Mutating a nanobody against acyl carrier protein

The target was acyl carrier protein from Rhodoblastus: MTSVPNDQQAMIDEILDVIATEGMIPRDKLQDEATIESLGLKSIDLVMILTAIEEKFDVYIPMDGSFQEAKDLKGLVEAISDHILKEKTAK

The starting nanobody, numbered sequentially along its chain, was: QVQLVESGGGLVQPGGSLRLSCAASRSIENVDSSGWYRQAPGKERESVASHRRGRGIRYADSVKGRFTISRDNAKNTVYLQMNSLKPEDTAVYYCTTFNRELRELSWGQGTQVTVSS

Backbone model:
């Protein structure tokens, strides 16, 4: 259950690149066990990240509290990836 | 930072209409997004309507065709026209704006909408 489709892994890598860029975080600090707190990400950073994701993937992302409630990087990336896939499937 | 004040909520019968207003303390001409969220007791807050500059307007499926978001930049006000209201629309409605360049995310205090006979 650790394998992801090739295009989904590319999407996850792109999401991580956006997080690094918008959060001003070195890419090598983006480890699965990192927490939102340990990375120094605040609410405004998350909104900046989600806005950049909307632009990159041409999708709509609600800026509600569900993304703001992610506790760690893995949870945030999974939530974003799942949302993008749902948007693309519904098209 | 921008202060947002919602108004126009109240008690209305099913099938009725309300127009919510969201007055901003400064210009909202350059915000990247503006929108309305709602939260019913015991439920998660959900997006109702949003406008992303350059990307258009989106509505929740539950309100499509009944609600219309608009704004008046000269008055620094965002509106939500709510028609054909249903009991499930009962919630506190919040206005929000986001200015990417200024890194400003603002929320209003909310206005109660109650749809009941």
């Amino acid at each position: 259950m650790t394998s992801v489709p090739n295009d989904q892994q590319a999407m996850i890598d792109e999401i991580l690149d956006v997080i690094a860029t918008e959060g001003m975080i070195p890419r090598d600090k983006l480890q699965d066990e990192a927490t939102i707190e340990s990375l120094g990400l605040k609410s405004i950073d998350l909104v900046m990240i989600l806005t950049a994701i909307e632009e990159k993937f041409d999708v709509y992302i609600p800026m509600d509290g569900s993304f703001q409630e992610a506790k760690d990087l893995k949870g945030l990336v999974e939530a974003i990836s799942d949302h993008i896939l749902k948007e693309k499937t519904a098209k | 930072q921008v202060q947002l004040v919602e108004s126009g909520g109240g008690l209305v019968q099913p099938g009725g209409s309300l127009r919510l207003s969201c007055a901003a303390s400064r210009s909202i001409e350059n915000v990247d997004s503006s929108g309305w969220y709602r939260q019913a007791p015991g439920k998660e807050r959900e997006s109702v309507a949003s406008h992303r500059r350059g990307r258009g307007i989106r509505y929740a499926d539950s309100v499509k065709g009944r609600f219309t978001i608009s704004r008046d930049n000269a008055k620094n006000t965002v509106y939500l026209q709510m028609n054909s209201l249903k009991p499930e629309d009962t919630a506190v409605y919040y206005c929000t704006t986001f200015n990417r360049e200024l890194r400003e995310l603002s929320w209003g205090q909310g206005t109660q909408v109650t749809v009941s006979s």

Every structure and binding outcome here came from prediction, and none was measured.

Versus the starting baseline, R55K/R100N/L105P was predicted to bind far worse. The binder's R55, in CDR2, had formed a salt bridge with target D58 and hydrogen bonds to the backbone of target E54 and V59. In CDR3, R100 had paired with target E22 and E55, while L105 grazed target I44 and V47. The mutant could not be placed reliably on the target. Lost charge pairing or a proline-distorted loop might have been responsible, but the three mutations could not be separated.

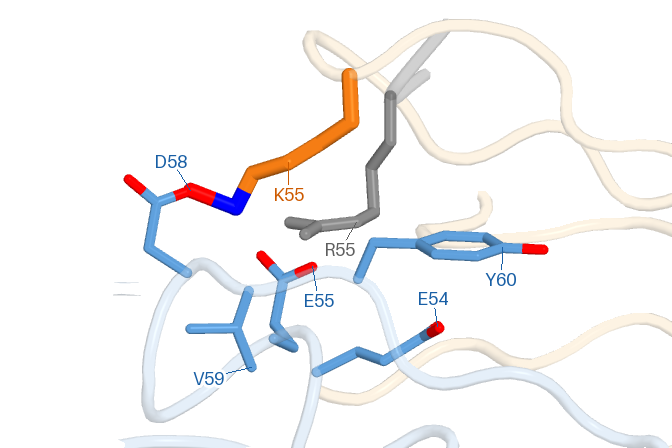
R55K is shown with the old side chain in gray, the new one in orange, and target E54, E55, D58, V59 and Y60 in blue. Only one of the repeated predictions is pictured each time, with dashes for its possible hydrogen bonds; the text goes by what most predictions agree on, which may be fewer bonds.

The next design, R52L/L105D, was modelled as a looser binder than the baseline. In CDR2, R52 had lain against target E54 and Y60, forming a salt bridge with E54 and a hydrogen bond to the target's I61 backbone. Leucine could offer neither polar bond and rested on target T51, while binder D105 found no lasting partner. The nanobody shifted, losing hydrogen bonds from its Y37, S47 and R55. Binder R55 gained a salt bridge with target E22, but binder E44 came near the like charge of target D64.

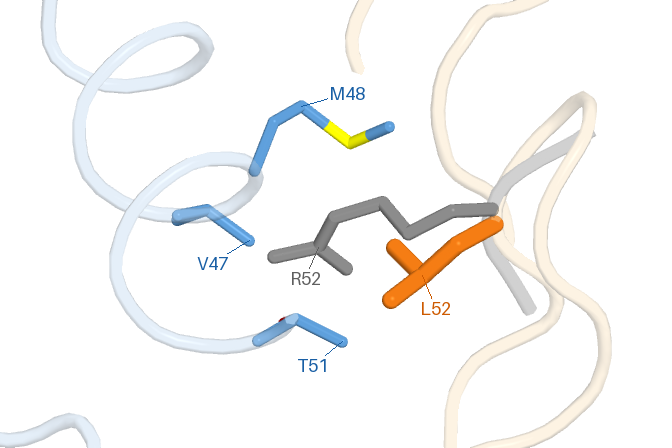
R52L is shown near target V47, M48 and T51, with the old binder laid onto the new pose.

Introduced into the starting binder, R55Y/R103Y/L105F was a large setback for predicted binding. R103, in CDR3, had paired with target D45 and leaned on target I44 and M48. The two tyrosines therefore removed the charges facing target D58 and D45, a plausible cause, although no dependable complex emerged to show it.

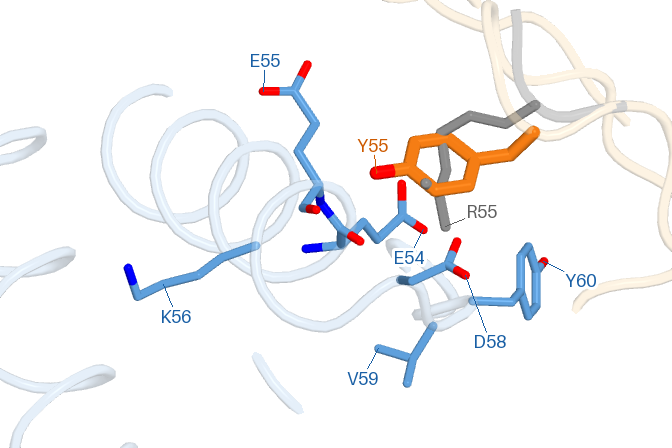
R55Y is laid onto the earlier design's pose, near target E54, D58, V59 and Y60.

Once R52L/F98L/E104R was made, the binder was expected to grip far more loosely than the baseline. F98, in CDR3, had covered target I44, V47, M48 and T51, a largely hydrophobic helical surface, whereas binder E104 only brushed I44. The mutant's placement was uncertain. A smaller side chain on that surface may have compounded the loss of R52, and the charge reversal could also have contributed.

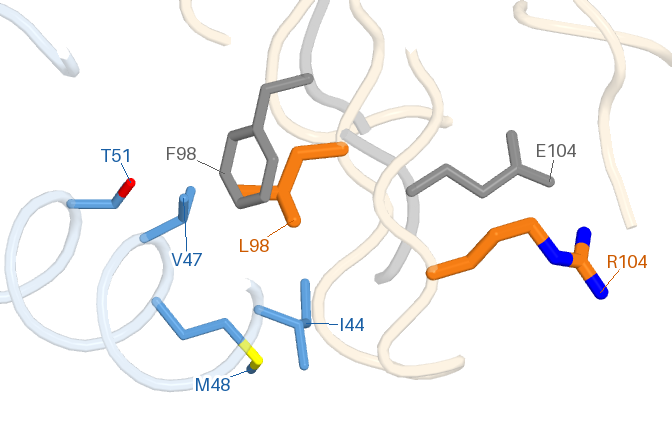
F98L and E104R are shown with target I44, V47, M48 and T51.

With S50W, the computed interaction was preserved at about the baseline's strength. S50, in CDR2, had hydrogen-bonded to target Y60. Tryptophan made no persistent contact, and the bond from binder S47 to Y60 disappeared too, suggesting that these two bonds were dispensable. The mutation was not carried forward.

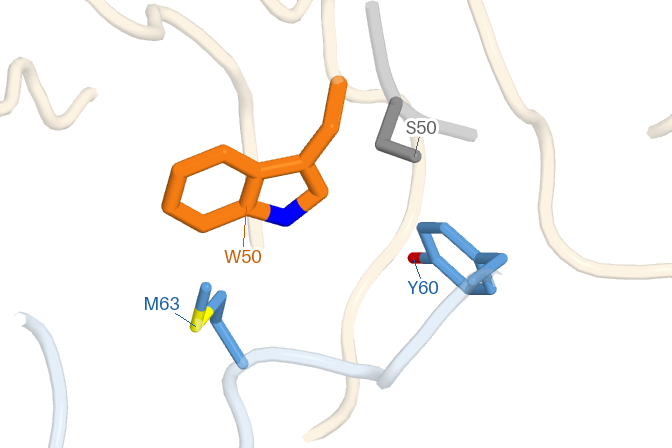
S50W is shown with target Y60 and M63.

Compared with the baseline, F98W was predicted to bind far worse. Phenylalanine had fitted against target I44, V47, M48 and T51, but tryptophan yielded no trustworthy arrangement of the two proteins. Since this lone mutation kept the position aromatic, the likely problem was shape: the larger ring system may not have fitted between nanobody and helix.

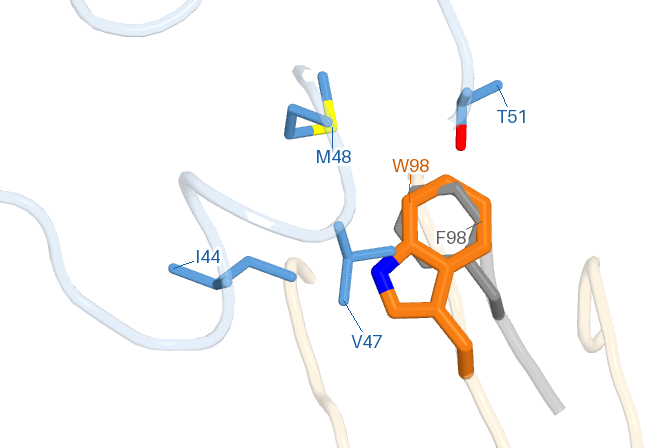
F98W is shown with target I44, V47, M48 and T51.

The design carrying V31F/S50D was modelled as a tighter binder and became the new baseline. Binder D50 kept the hydrogen bond to target Y60 and also nestled against that residue. Position 31, in CDR1, had no stable contact before or after, and binder R100 lost its salt bridge with target E22. A carboxylate is a good acceptor for a tyrosine hydroxyl, which offered one explanation, but neither mutation was tested alone.

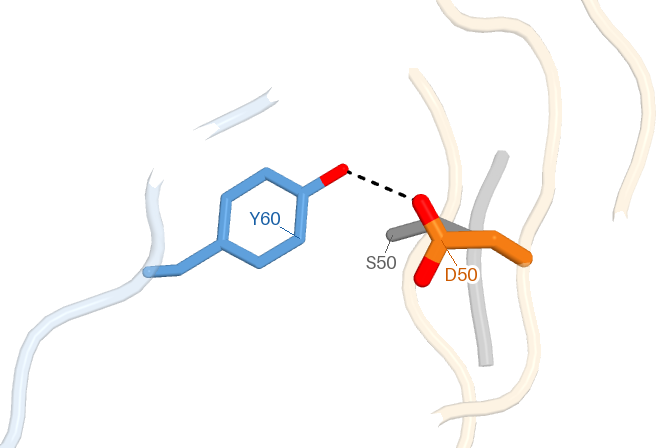
S50D is shown with target Y60.

Added to this baseline, S33T/F98Y/R100K was a setback for computed binding. Binder T33 gained contact with target M63, and Y98 covered the same helical residues as phenylalanine. However, where R100 had stretched across target M48 and T51 to pair with E55, lysine merely skimmed M48. Positive charge alone seemed insufficient there, although a cost from the other two mutations could not be excluded.

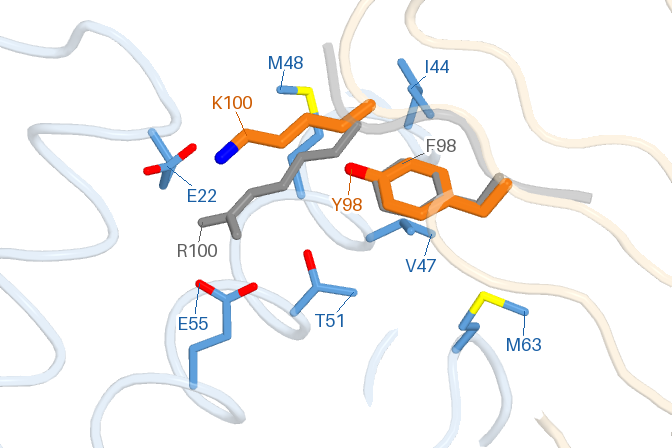
F98Y and R100K are shown with target residues including V47, M48, T51 and E55.

With R52F in place, the binder was expected to hold the target far more loosely than the baseline did. A phenyl ring could reproduce neither arginine's salt bridge with target E54 nor its hydrogen bond to the target's I61 backbone, and no convincing complex was found. Being aromatic beside target Y60 apparently did not make up for that polar chemistry.

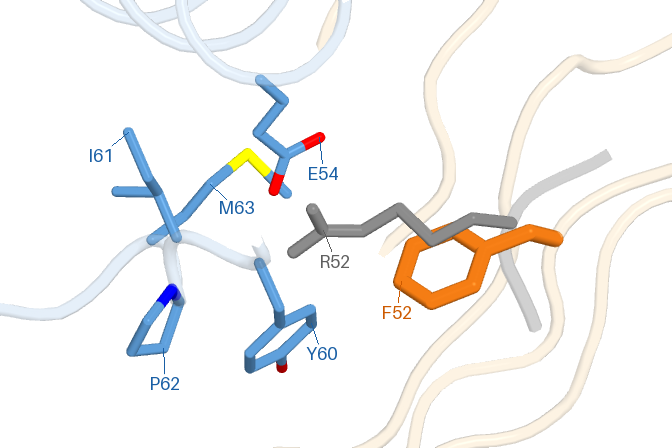
R52F is laid onto the earlier design's pose, near target E54, Y60, I61, P62 and M63.

Once F98D/R100I was made, the predicted interaction was severely undermined. Aspartate put a charge where F98 had met the target's hydrophobic patch, and isoleucine removed the charge that had paired with target E55. Either mismatch could have been costly, but the binding geometry was too uncertain to tell them apart.

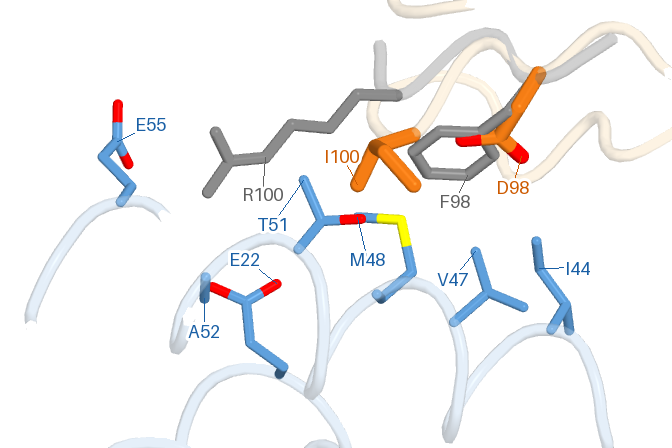
F98D and R100I are laid onto the earlier design's pose, near target I44, V47, M48, T51 and E55.

Against the baseline, R103K was computed to bind worse. Arginine had touched target I44 and M48 and formed a salt bridge with target D45, whereas lysine kept only the M48 contact. Because the charge was unchanged, arginine's longer reach and broad guanidinium group probably mattered.

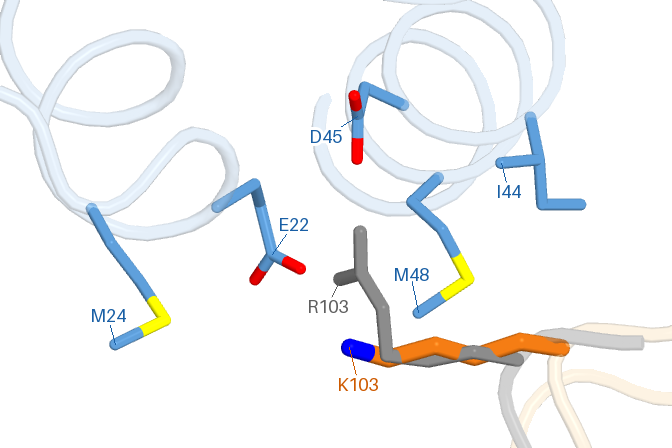
R103K is shown with target E22, M24, I44, D45 and M48.

The S33Q/R55Q/R100S design came out as a far looser binder than the baseline in the prediction. Binder S33 had lacked a regular partner, but R55 and R100 had paired with target D58 and E55. The mutant had no well-defined position on the target. Neutralizing two arginines that faced an acidic surface was a likely cause, though the individual effects remained unknown.

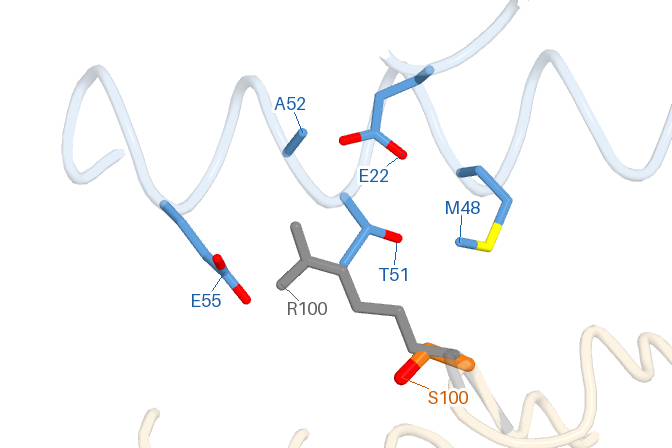
R100S is shown with target E22, M48, T51, A52 and E55.

Introduced alone, R52Y was a step back for predicted binding. Tyrosine only brushed target E54, I61 and M63, giving up arginine's salt bridge, backbone hydrogen bond and contact with target Y60. Its hydroxyl may have made it more tolerable than phenylalanine in this polar spot, but neither ring replaced arginine.

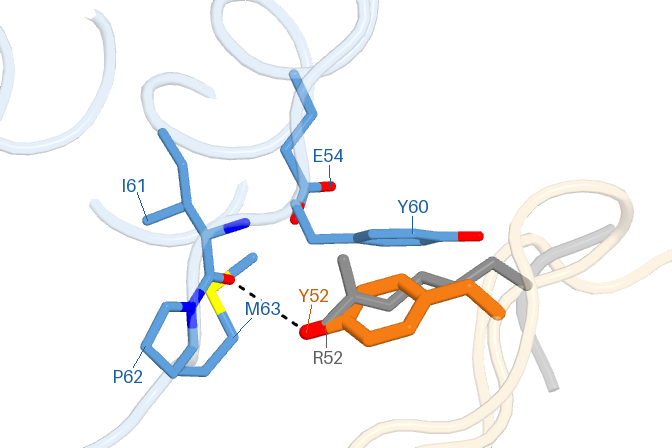
R52Y is shown with target E54, Y60, I61, P62 and M63.

Once R58N was made, the binder was expected to grip far more tightly, and this design became the baseline. Both side chains at this CDR2 position lay against target Y60, so the local contacts did not explain the gain. Elsewhere, binder E44 met target G65, binder R45 formed a backbone-to-backbone hydrogen bond with G65, and binder S47 traded its bond to Y60 for contact with target P62. The shorter side chain may have let the framework settle against this target loop.

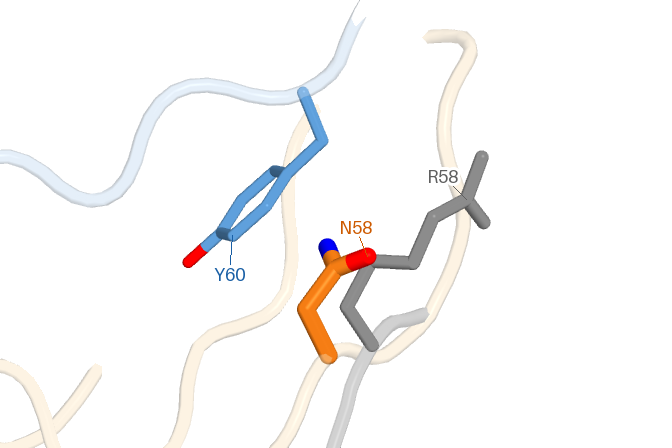
R58N is shown with target Y60.

With R55T, the modelled interaction was weakened relative to the new baseline. Arginine had paired with target D58, bonded to the backbone of target E54 and V59, and lain along D58 to Y60. Threonine retained only the Y60 contact, presumably being too short for the rest and lacking the charge. The framework's recently gained contacts with target G65 and P62 also vanished.

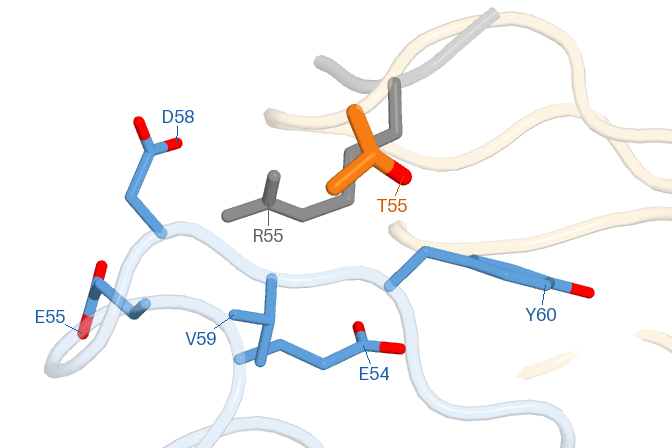
R55T is shown with target E54, E55, D58, V59 and Y60.

Versus the baseline, S33R/G56P/L105F was predicted to bind better, and it was kept. In CDR1, R33 reached where serine had not, pairing with target E54, bonding to the I61 backbone and resting on M63. Binder L105 had touched target S43, I44 and V47, whereas F105 spanned the hydrophobic V47 and M63. Position 56 stayed out of steady contact. The framework gave up its contacts with target G65, added contacts with target D64 and regained the S47 bond to Y60, while binder E44 was no longer near the like charge of target E69. Any of these changes could have helped, so no single mutation earned the credit.

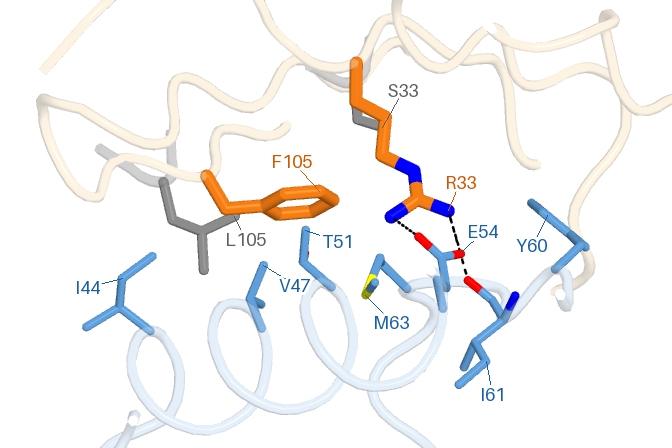
L105F and S33R are shown with target residues including V47, E54, I61 and M63.

The best design overall carried V31F/S33R/S50D/G56P/R58N/L105F and was predicted to bind far better than the start, with a confidently modelled interface. Its sequence was: QVQLVESGGGLVQPGGSLRLSCAASRSIENFDRSGWYRQAPGKERESVADHRRGRPINYADSVKGRFTISRDNAKNTVYLQMNSLKPEDTAVYYCTTFNRELREFSWGQGTQVTVSS

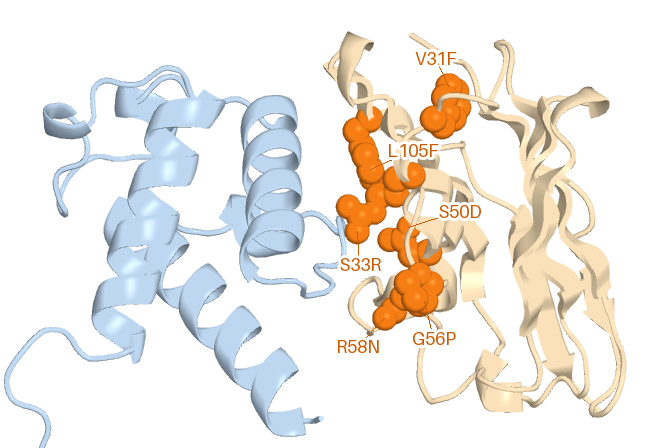
The whole final complex is shown with the target in pale blue, the binder in pale orange, and side chains that differ from the start as orange spheres.

The predictions favored a binder that met this target's acidic residues with arginines: R52 for target E54, R55 for D58, R100 for E55 and R103 for D45. Single mutations supported arginine at 52, 55 and 103, while the evidence at 100 came only from combinations. For the hydrophobic helical surface around target V47, M48 and T51, they favored phenylalanine at binder position 98.

Along the target loop from Y60 to D64, the clearest preference was for asparagine over arginine at binder position 58, with framework Y37, R45 and S47 supplying hydrogen bonds. Binder D50 beside target Y60, R33 beside E54 and F105 between V47 and M63 were also favored, though only as parts of combined mutations. The predictions argued against neutralizing the arginines that paired with target D45, E54, E55 and D58, treating lysine as their equivalent, putting an aromatic ring at 52, or placing extra bulk or a negative charge at 98.